# A helical minibinder against a DUF2624 protein

Let's begin with the surface the binder covers. It is a mostly helical patch, where the start of the target chain lies beside a stretch from the middle of the sequence. Tyrosines and small hydrophobic side chains share it with polar and charged residues. The target is a DUF2624 domain-containing protein from Beduini massiliensis, and our sequence may be just one domain of it.

Here is the target: MNLKENYLHIQSLTLSKLKRICQDYQCRINDYDLNIILQIIKNNVYALVTAHYHPVLYNEIEKETNISVCHQFKPIIQDSILLF

And here is the starting binder, 87 residues long: MKKLSKEEKKELIEELLSLISFAEILKSEIKDLKKQYGAIENEEPSSESDEKEKERRKEKVGLQIKFLGELKKEVFEEIKEIIKLLN

Predicted complex (target, then binder):
């Protein structure tokens, strides 16, 4: 994939779509925390597309929410489900 | 090289205009990030802990600039390819 398509895809990502993905992963993350995750992802696309920098995302999510939320969301990042 | 149909030319021109608009957005975002980088550089940390946090923030903004620069380069390569197809 090229970076343009992934960048635009992530910037157009909505809370509703992210909620559906979370349902498929059986995550129990409330809307408030999920919106925080959404903003972290949109602000750190470089880290999302580069596996070496995934810990940046984990640290930001844990810091702004909690360790339980981070653990629940981590598989979605690891499986690259948000990328083309 | 086969000649493009009228519809194919129209689609390429529309894609070209979209890519040019996207490149301008990237240019603006990179400019804003470079301003943020400079502002972080000018901060005077009050402790070693604050100094380490300043360097962490600088590195993060620098990686964002590098990423958007690579994206902009990719967009320019697509623009060049479309121009070749239209000639």
């Amino acid at each position: 994939m090229n970076l343009k398509e992934n960048y635009l895809h992530i910037q157009s990502l909505t809370l509703s779509k992210l909620k559906r993905i979370c349902q498929d992963y059986q995550c129990r993350i409330n809307d408030y925390d999920l919106n925080i995750i959404l903003q972290i992802i949109k602000n750190n696309v470089y880290a999302l597309v580069t596996a070496h920098y995934h810990p940046v995302l984990y640290n930001e999510i844990e810091k702004e929410t909690n360790i339980s939320v981070c653990h629940q969301f981590k598989p979605i990042i690891q499986d690259s489900i948000l990328l083309f | 090289m086969k000649k493009l149909s009228k519809e194919e030319k129209k689609e390429l021109i529309e894609e070209l205009l979209s890519l040019i608009s996207f490149a301008e957005i990237l240019k603006s975002e990179i400019k804003d990030l470079k301003k943020q980088y400079g502002a972080i550089e000018n901060e005077e940390p009050s402790s070693e802990s604050d100094e380490k946090e300043k360097e962490r923030r600088k590195e993060k903004v620098g990686l964002q600039i590098k990423f958007l620069g690579e994206l902009k380069k990719e967009v320019f390569e697509e623009i060049k390819e479309i121009i070749k197809l239209l000639n």

Every complex we discuss is a model, and every binding outcome is a prediction drawn from those models rather than a measurement. A script chooses the edits, always in the binder. Each variant is built on, and compared with, the best design so far, which we call the reference.

## The start of the target chain

We begin with E29N+E74D+E78D, which is expected to reduce affinity. In the reference, binder E74 hydrogen bonds to the backbone of target L3 and K4, E78 forms a salt bridge with that lysine, and E29 only grazes target Y7. The variant cannot be placed reliably. Aspartate keeps the charge but is a carbon shorter, so lost reach is plausible, though we cannot separate the edits.

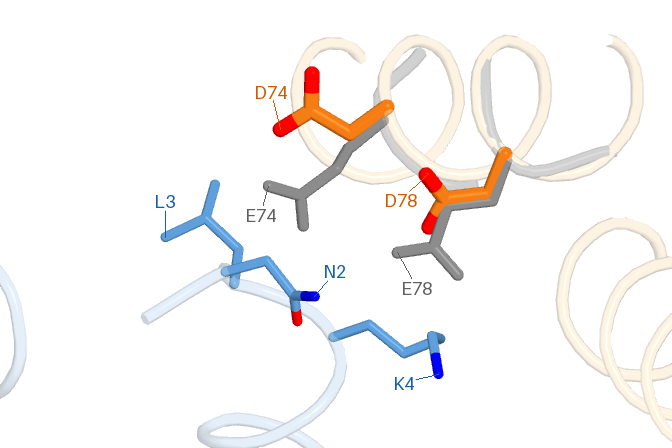
E74D+E78D laid onto the earlier pose near target N2, L3 and K4, with old side chains gray, new ones orange and target residues blue. The close-ups each come from a single predicted structure, whose polar contacts are dashed; the description keeps to bonds found in a majority of the models.

With L19E, predicted affinity stays about the same. The leucine, on the binder's first helix, rests against target K4. Glutamate keeps that contact and adds a salt bridge, but the cost of taking a charge out of water may offset the gain. We keep the reference.

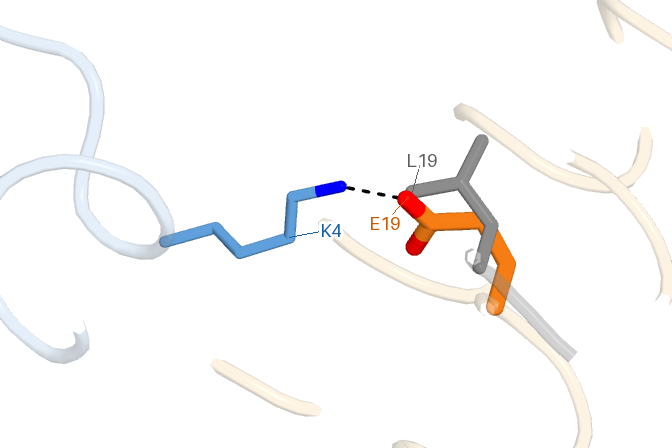
L19E beside target K4.

Next is E74W, and predicted affinity decreases. The glutamate, on the second helix, lies against target N2 and L3 and bonds to the nearby backbone; with tryptophan, no dependable pose emerges. Backbone NH groups at the start of a helix suit a carboxylate, and a bulky indole probably cannot take over that job.

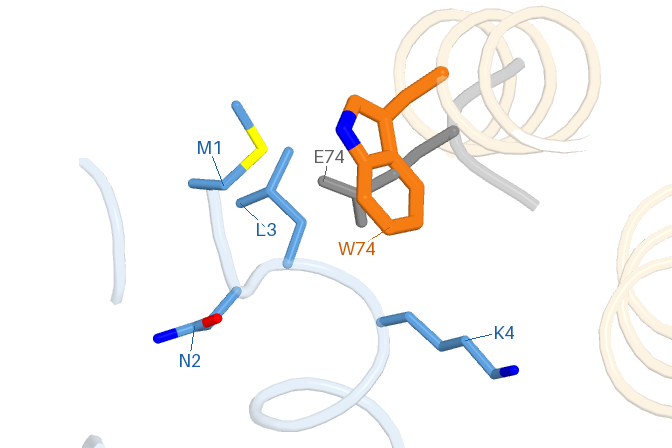
E74W beside target M1, N2, L3 and K4.

## The hydrophobic center and its edges

F67I is expected to reduce affinity. Binder F67 sits among target Y7, V45 and Y46, and with isoleucine the binder's position becomes uncertain. Both side chains are hydrophobic, so shape seems to matter: a short, branched group may not span the space that a flat ring fills.

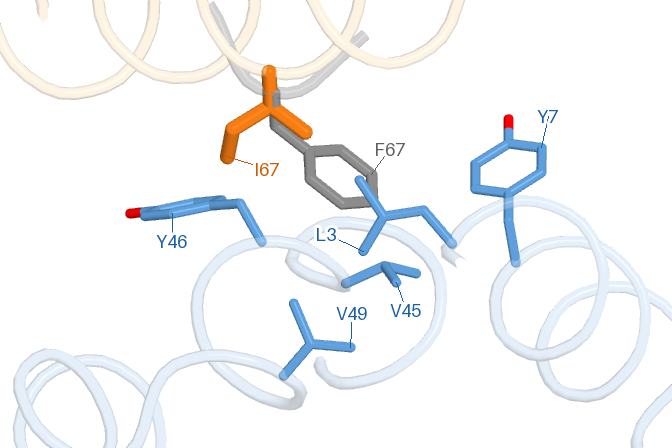
F67I laid onto the earlier pose, among target L3, Y7, V45, Y46 and V49.

For E74L+E78D, predicted affinity decreases, again without a trustworthy pose. Leucine cannot make binder E74's hydrogen bonds to the target backbone, and aspartate at 78 may fall short of target K4. Either could be responsible.

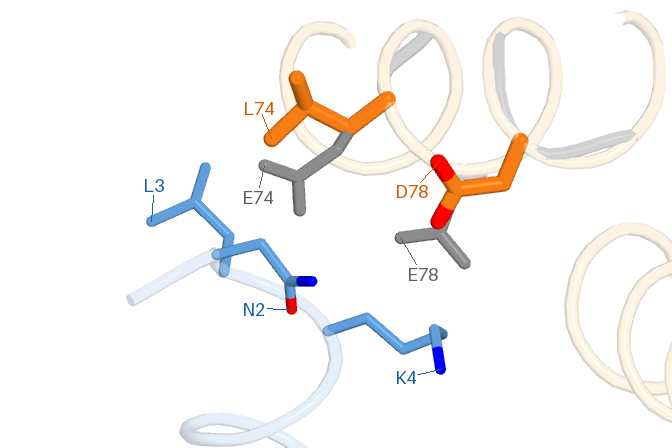
E74L+E78D laid onto the earlier pose, near target N2, L3 and K4.

Now take F22L+R56Y, which is expected to enhance affinity. Binder L22 keeps the phenylalanine's contacts with target K4 and L8 but gives up Y7, which binder L26 now touches. Where R56 had no steady partner, tyrosine hydrogen bonds to target N59 and E60. Binder E53 also gains a salt bridge to target K63, while the bonds from binder Q64 and E74 to the backbone of target N43 and L3, respectively, are lost. The tyrosine's attachment is an attractive explanation, but the credit belongs to the pair. This becomes the reference.

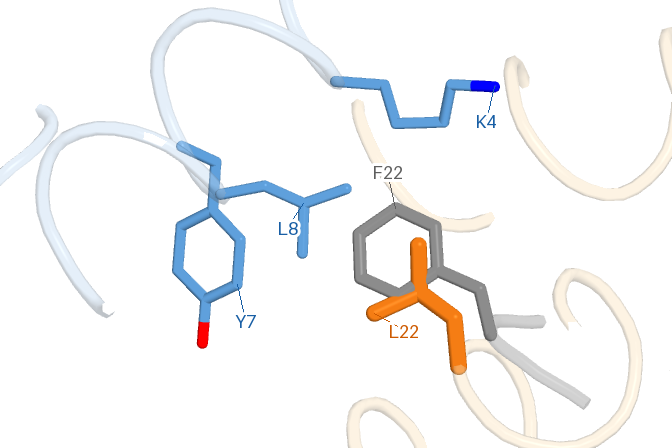
F22L beside target K4, Y7 and L8.

With Q64A+F67Y, predicted affinity decreases sharply. In the reference, binder Q64 leans on target Y46 and bonds to its backbone, while F67 is surrounded by target L3, Y7, V45, Y46 and V49. The variant has no convincing placement. Alanine removes a hydrogen bonding group and tyrosine may bury an unpartnered hydroxyl, so both are suspects.

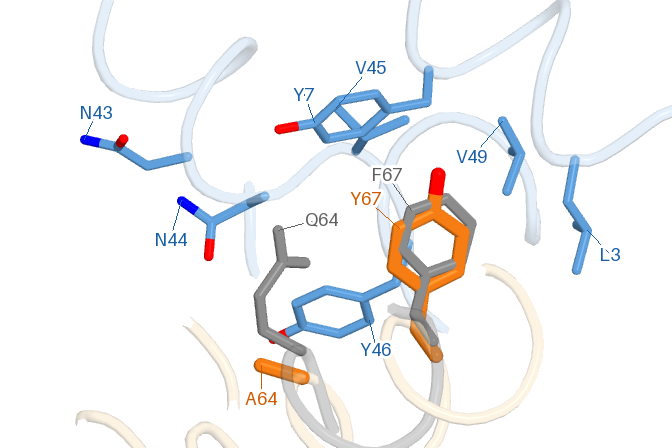
Q64A+F67Y, with target L3, Y7, V45, Y46 and V49 among the residues drawn.

F67W on its own is expected to reduce affinity. Tryptophan keeps target L3 and Y46 but loses Y7, V45 and V49, and a new salt bridge from binder E15 to target K4 does not make up the difference. In these surroundings, the larger ring apparently cannot settle as the phenylalanine does.

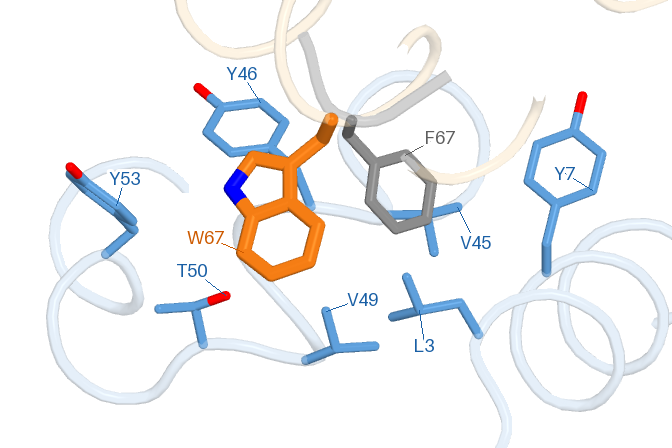
F67W, with target L3, Y7, V45, Y46, V49, T50 and Y53.

L71M+E74H brings a large decrease in predicted affinity. Binder L71 fits against target L3, K4 and Y7, and E74 still bonds to the K4 backbone. After the edits, the docking is unresolved. Methionine is more flexible than leucine and histidine lacks the negative charge, so two neighboring supports may weaken together.

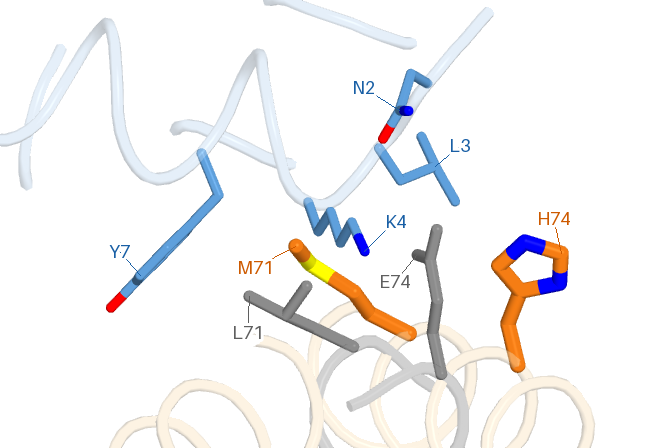
L71M+E74H beside target N2, L3, K4 and Y7.

## Along target Y46 and Y53

We come to E59F+Q64H, and predicted affinity increases. Binder E59 had no lasting contact, whereas phenylalanine meets target Y53. Histidine stays against target Y46, though without glutamine's backbone hydrogen bond. Some first-helix contacts with target Y7 and L8 disappear, and binder K60 comes near the like charge of target K63. Rings lying against tyrosines may outweigh these costs, although neither edit is tested alone. We carry both forward.

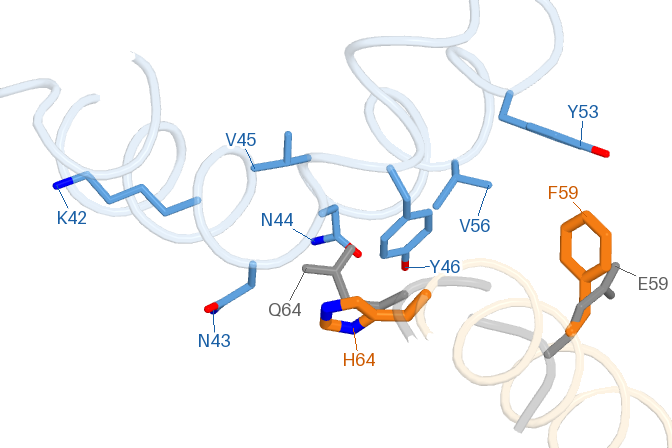
E59F+Q64H, with target Y46, Y53 and V56 among the residues drawn.

E53D+F67A is expected to reduce affinity greatly. Binder E53 by now only brushes target K63, but F67 still fills the hydrophobic center. The variant finds no well-defined pose. Cutting that ring down to a methyl group is the likelier cause, in keeping with the isoleucine result, though the aspartate may contribute.

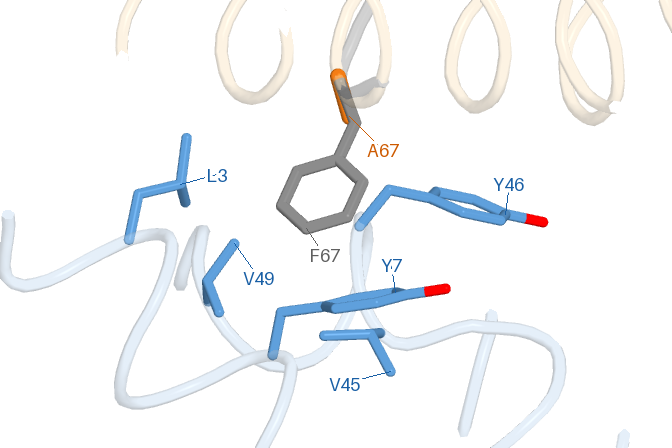
F67A laid onto the earlier pose, among target L3, Y7, V45, Y46 and V49.

For L63K+L68V+E74K, predicted affinity decreases steeply. In the reference, binder L63 lies against target Y46 and Y53, L68 skims target Y7, and E74 bonds to the target K4 backbone. We have no reliable new contacts to inspect. A charge placed against the tyrosines and a reversed charge near K4 could both hurt, and valine's part is unknown.

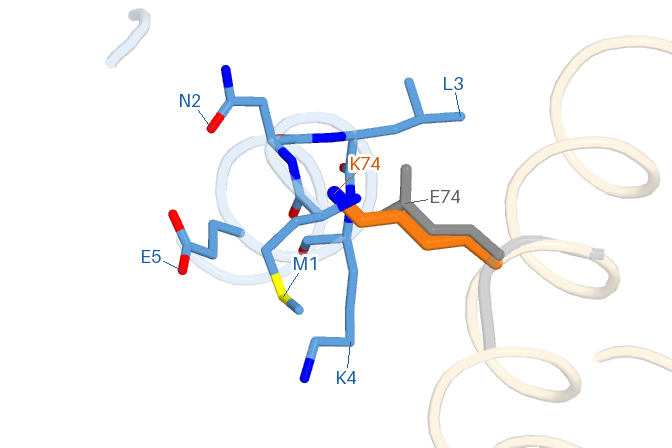
E74K laid onto the earlier pose, near target M1, N2, L3, K4 and E5.

## Around target K4 and Y7

L19D is expected to enhance affinity. Aspartate trades the leucine's nonpolar contact with target K4 for a salt bridge, while binder F67 loses touch with target L3. Recall that glutamate also formed this bridge, with no predicted gain. The shorter side chain may position its charge better, but the reference has changed in between, and the contacts do not settle the question. D19 joins the reference.

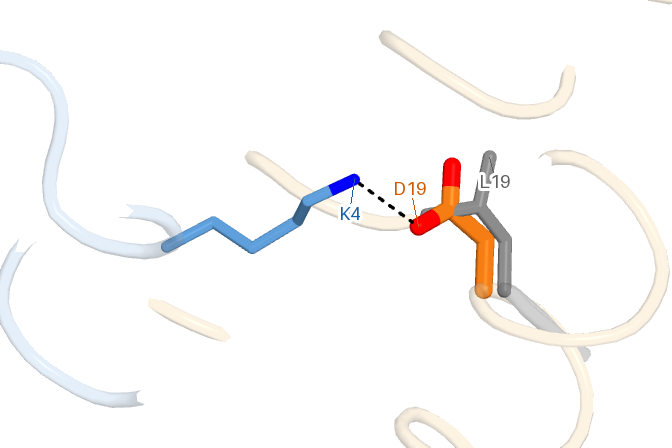
L19D beside target K4.

With L63R+L71R+E74L, we see a large decrease in predicted affinity. Arginines replace the binder leucines that cover target Y46 and Y53 on one side and L3, K4 and Y7 on the other, and E74's backbone hydrogen bonds are no longer possible. The binder's placement is left in doubt. Burying positive charge, especially beside a lysine, is probably costly, but no edit can be blamed individually.

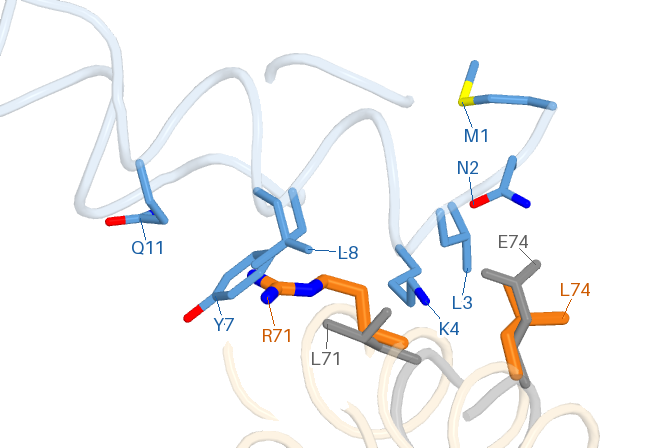
L71R+E74L laid onto the earlier pose, with target L3, K4 and Y7 among the residues drawn.

Predicted affinity increases with L68F. The leucine hardly reaches target Y7, while phenylalanine makes proper contact with it. Because this is a single edit, the gain belongs to it, most likely because the longer aromatic side chain closes a gap. We keep F68.

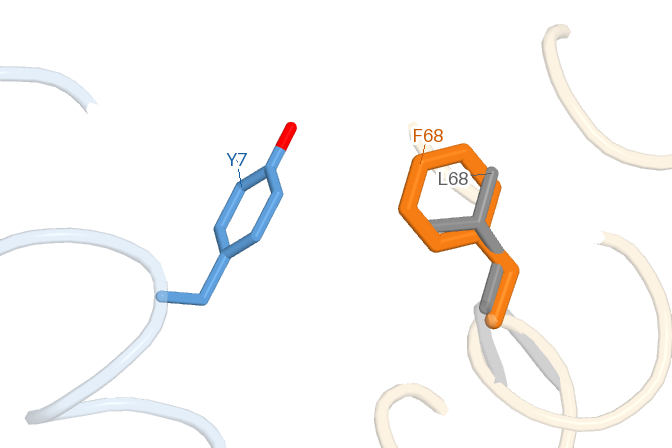
L68F beside target Y7.

I20K+L63G+F67W is expected to enhance affinity. Binder position 20 has no steady target contact before or after, and glycine at 63 gives up most of the leucine's contact with target Y46 and Y53. Tryptophan now reaches target L3 as well as Y7, V45, Y46 and V49. Binder L22 also gains target Y7, and binder Y56 settles against target V56 and N59.

Why does tryptophan fit here when it did not earlier? Position 63 is one helical turn from 67, so removing its side chain may make room for the ring or let the helix sit differently. That is an inference, since several other residues have changed too. All three edits are kept.

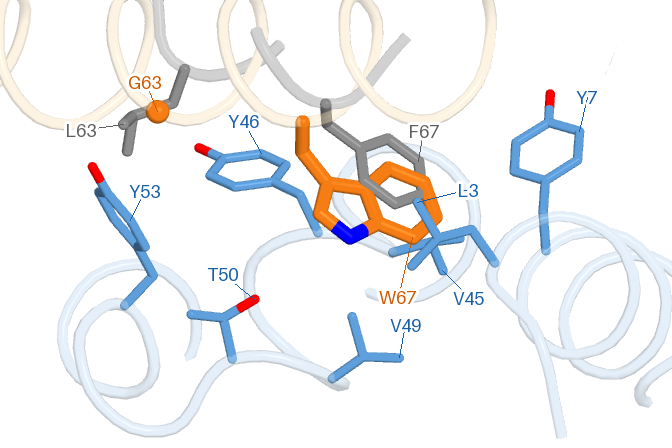
L63G+F67W, with target L3, Y7, V45, Y46, V49, T50 and Y53.

## The whole interface

That last variant is the best overall, and it carries L19D+I20K+F22L+R56Y+E59F+L63G+Q64H+F67W+L68F. Its predicted affinity is far higher than the starting design's, and its interface is modeled with confidence.

Its sequence is: MKKLSKEEKKELIEELLSDKSLAEILKSEIKDLKKQYGAIENEEPSSESDEKEKEYRKFKVGGHIKWFGELKKEVFEEIKEIIKLLN

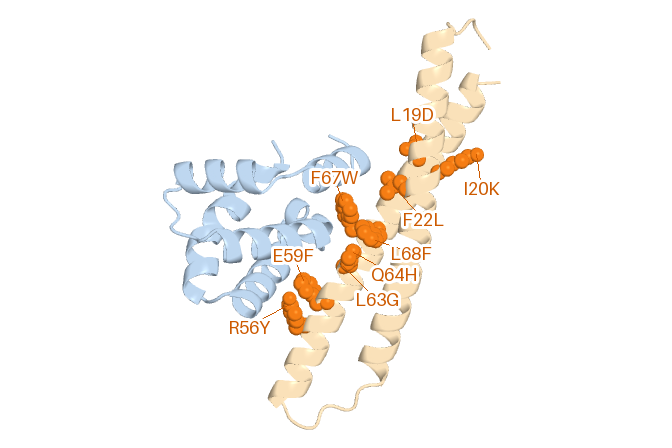
The final complex, with the target pale blue, the binder pale orange and side chains that differ from the start shown as orange spheres.

So what does this target want? At the center, the predictions favor an aromatic ring at binder 67, among target L3, Y7, V45, Y46 and V49. Phenylalanine suits the designs with leucine at 63, while tryptophan is favored only in the final combination, with glycine there. Binder L22, F68 and L71 provide hydrophobic cover for target Y7. Further along, the favored design sets binder H64 against target Y46 and F59 against target H52, Y53 and V56. Binder Y56 hydrogen bonds to target N59 and E60, and binder K60 pairs with that glutamate.

Around target K4, the predictions favor negative charge: binder E15, D19 and E78 form salt bridges, and E74 holds the backbone of target L3 and K4. Every variant that replaces E74 has lower predicted affinity, though only tryptophan is tested alone. The predictions also discourage small or branched side chains at 67 and, less certainly because they come with other edits, positive charges at 63 and 71 or a shorter acid at 78.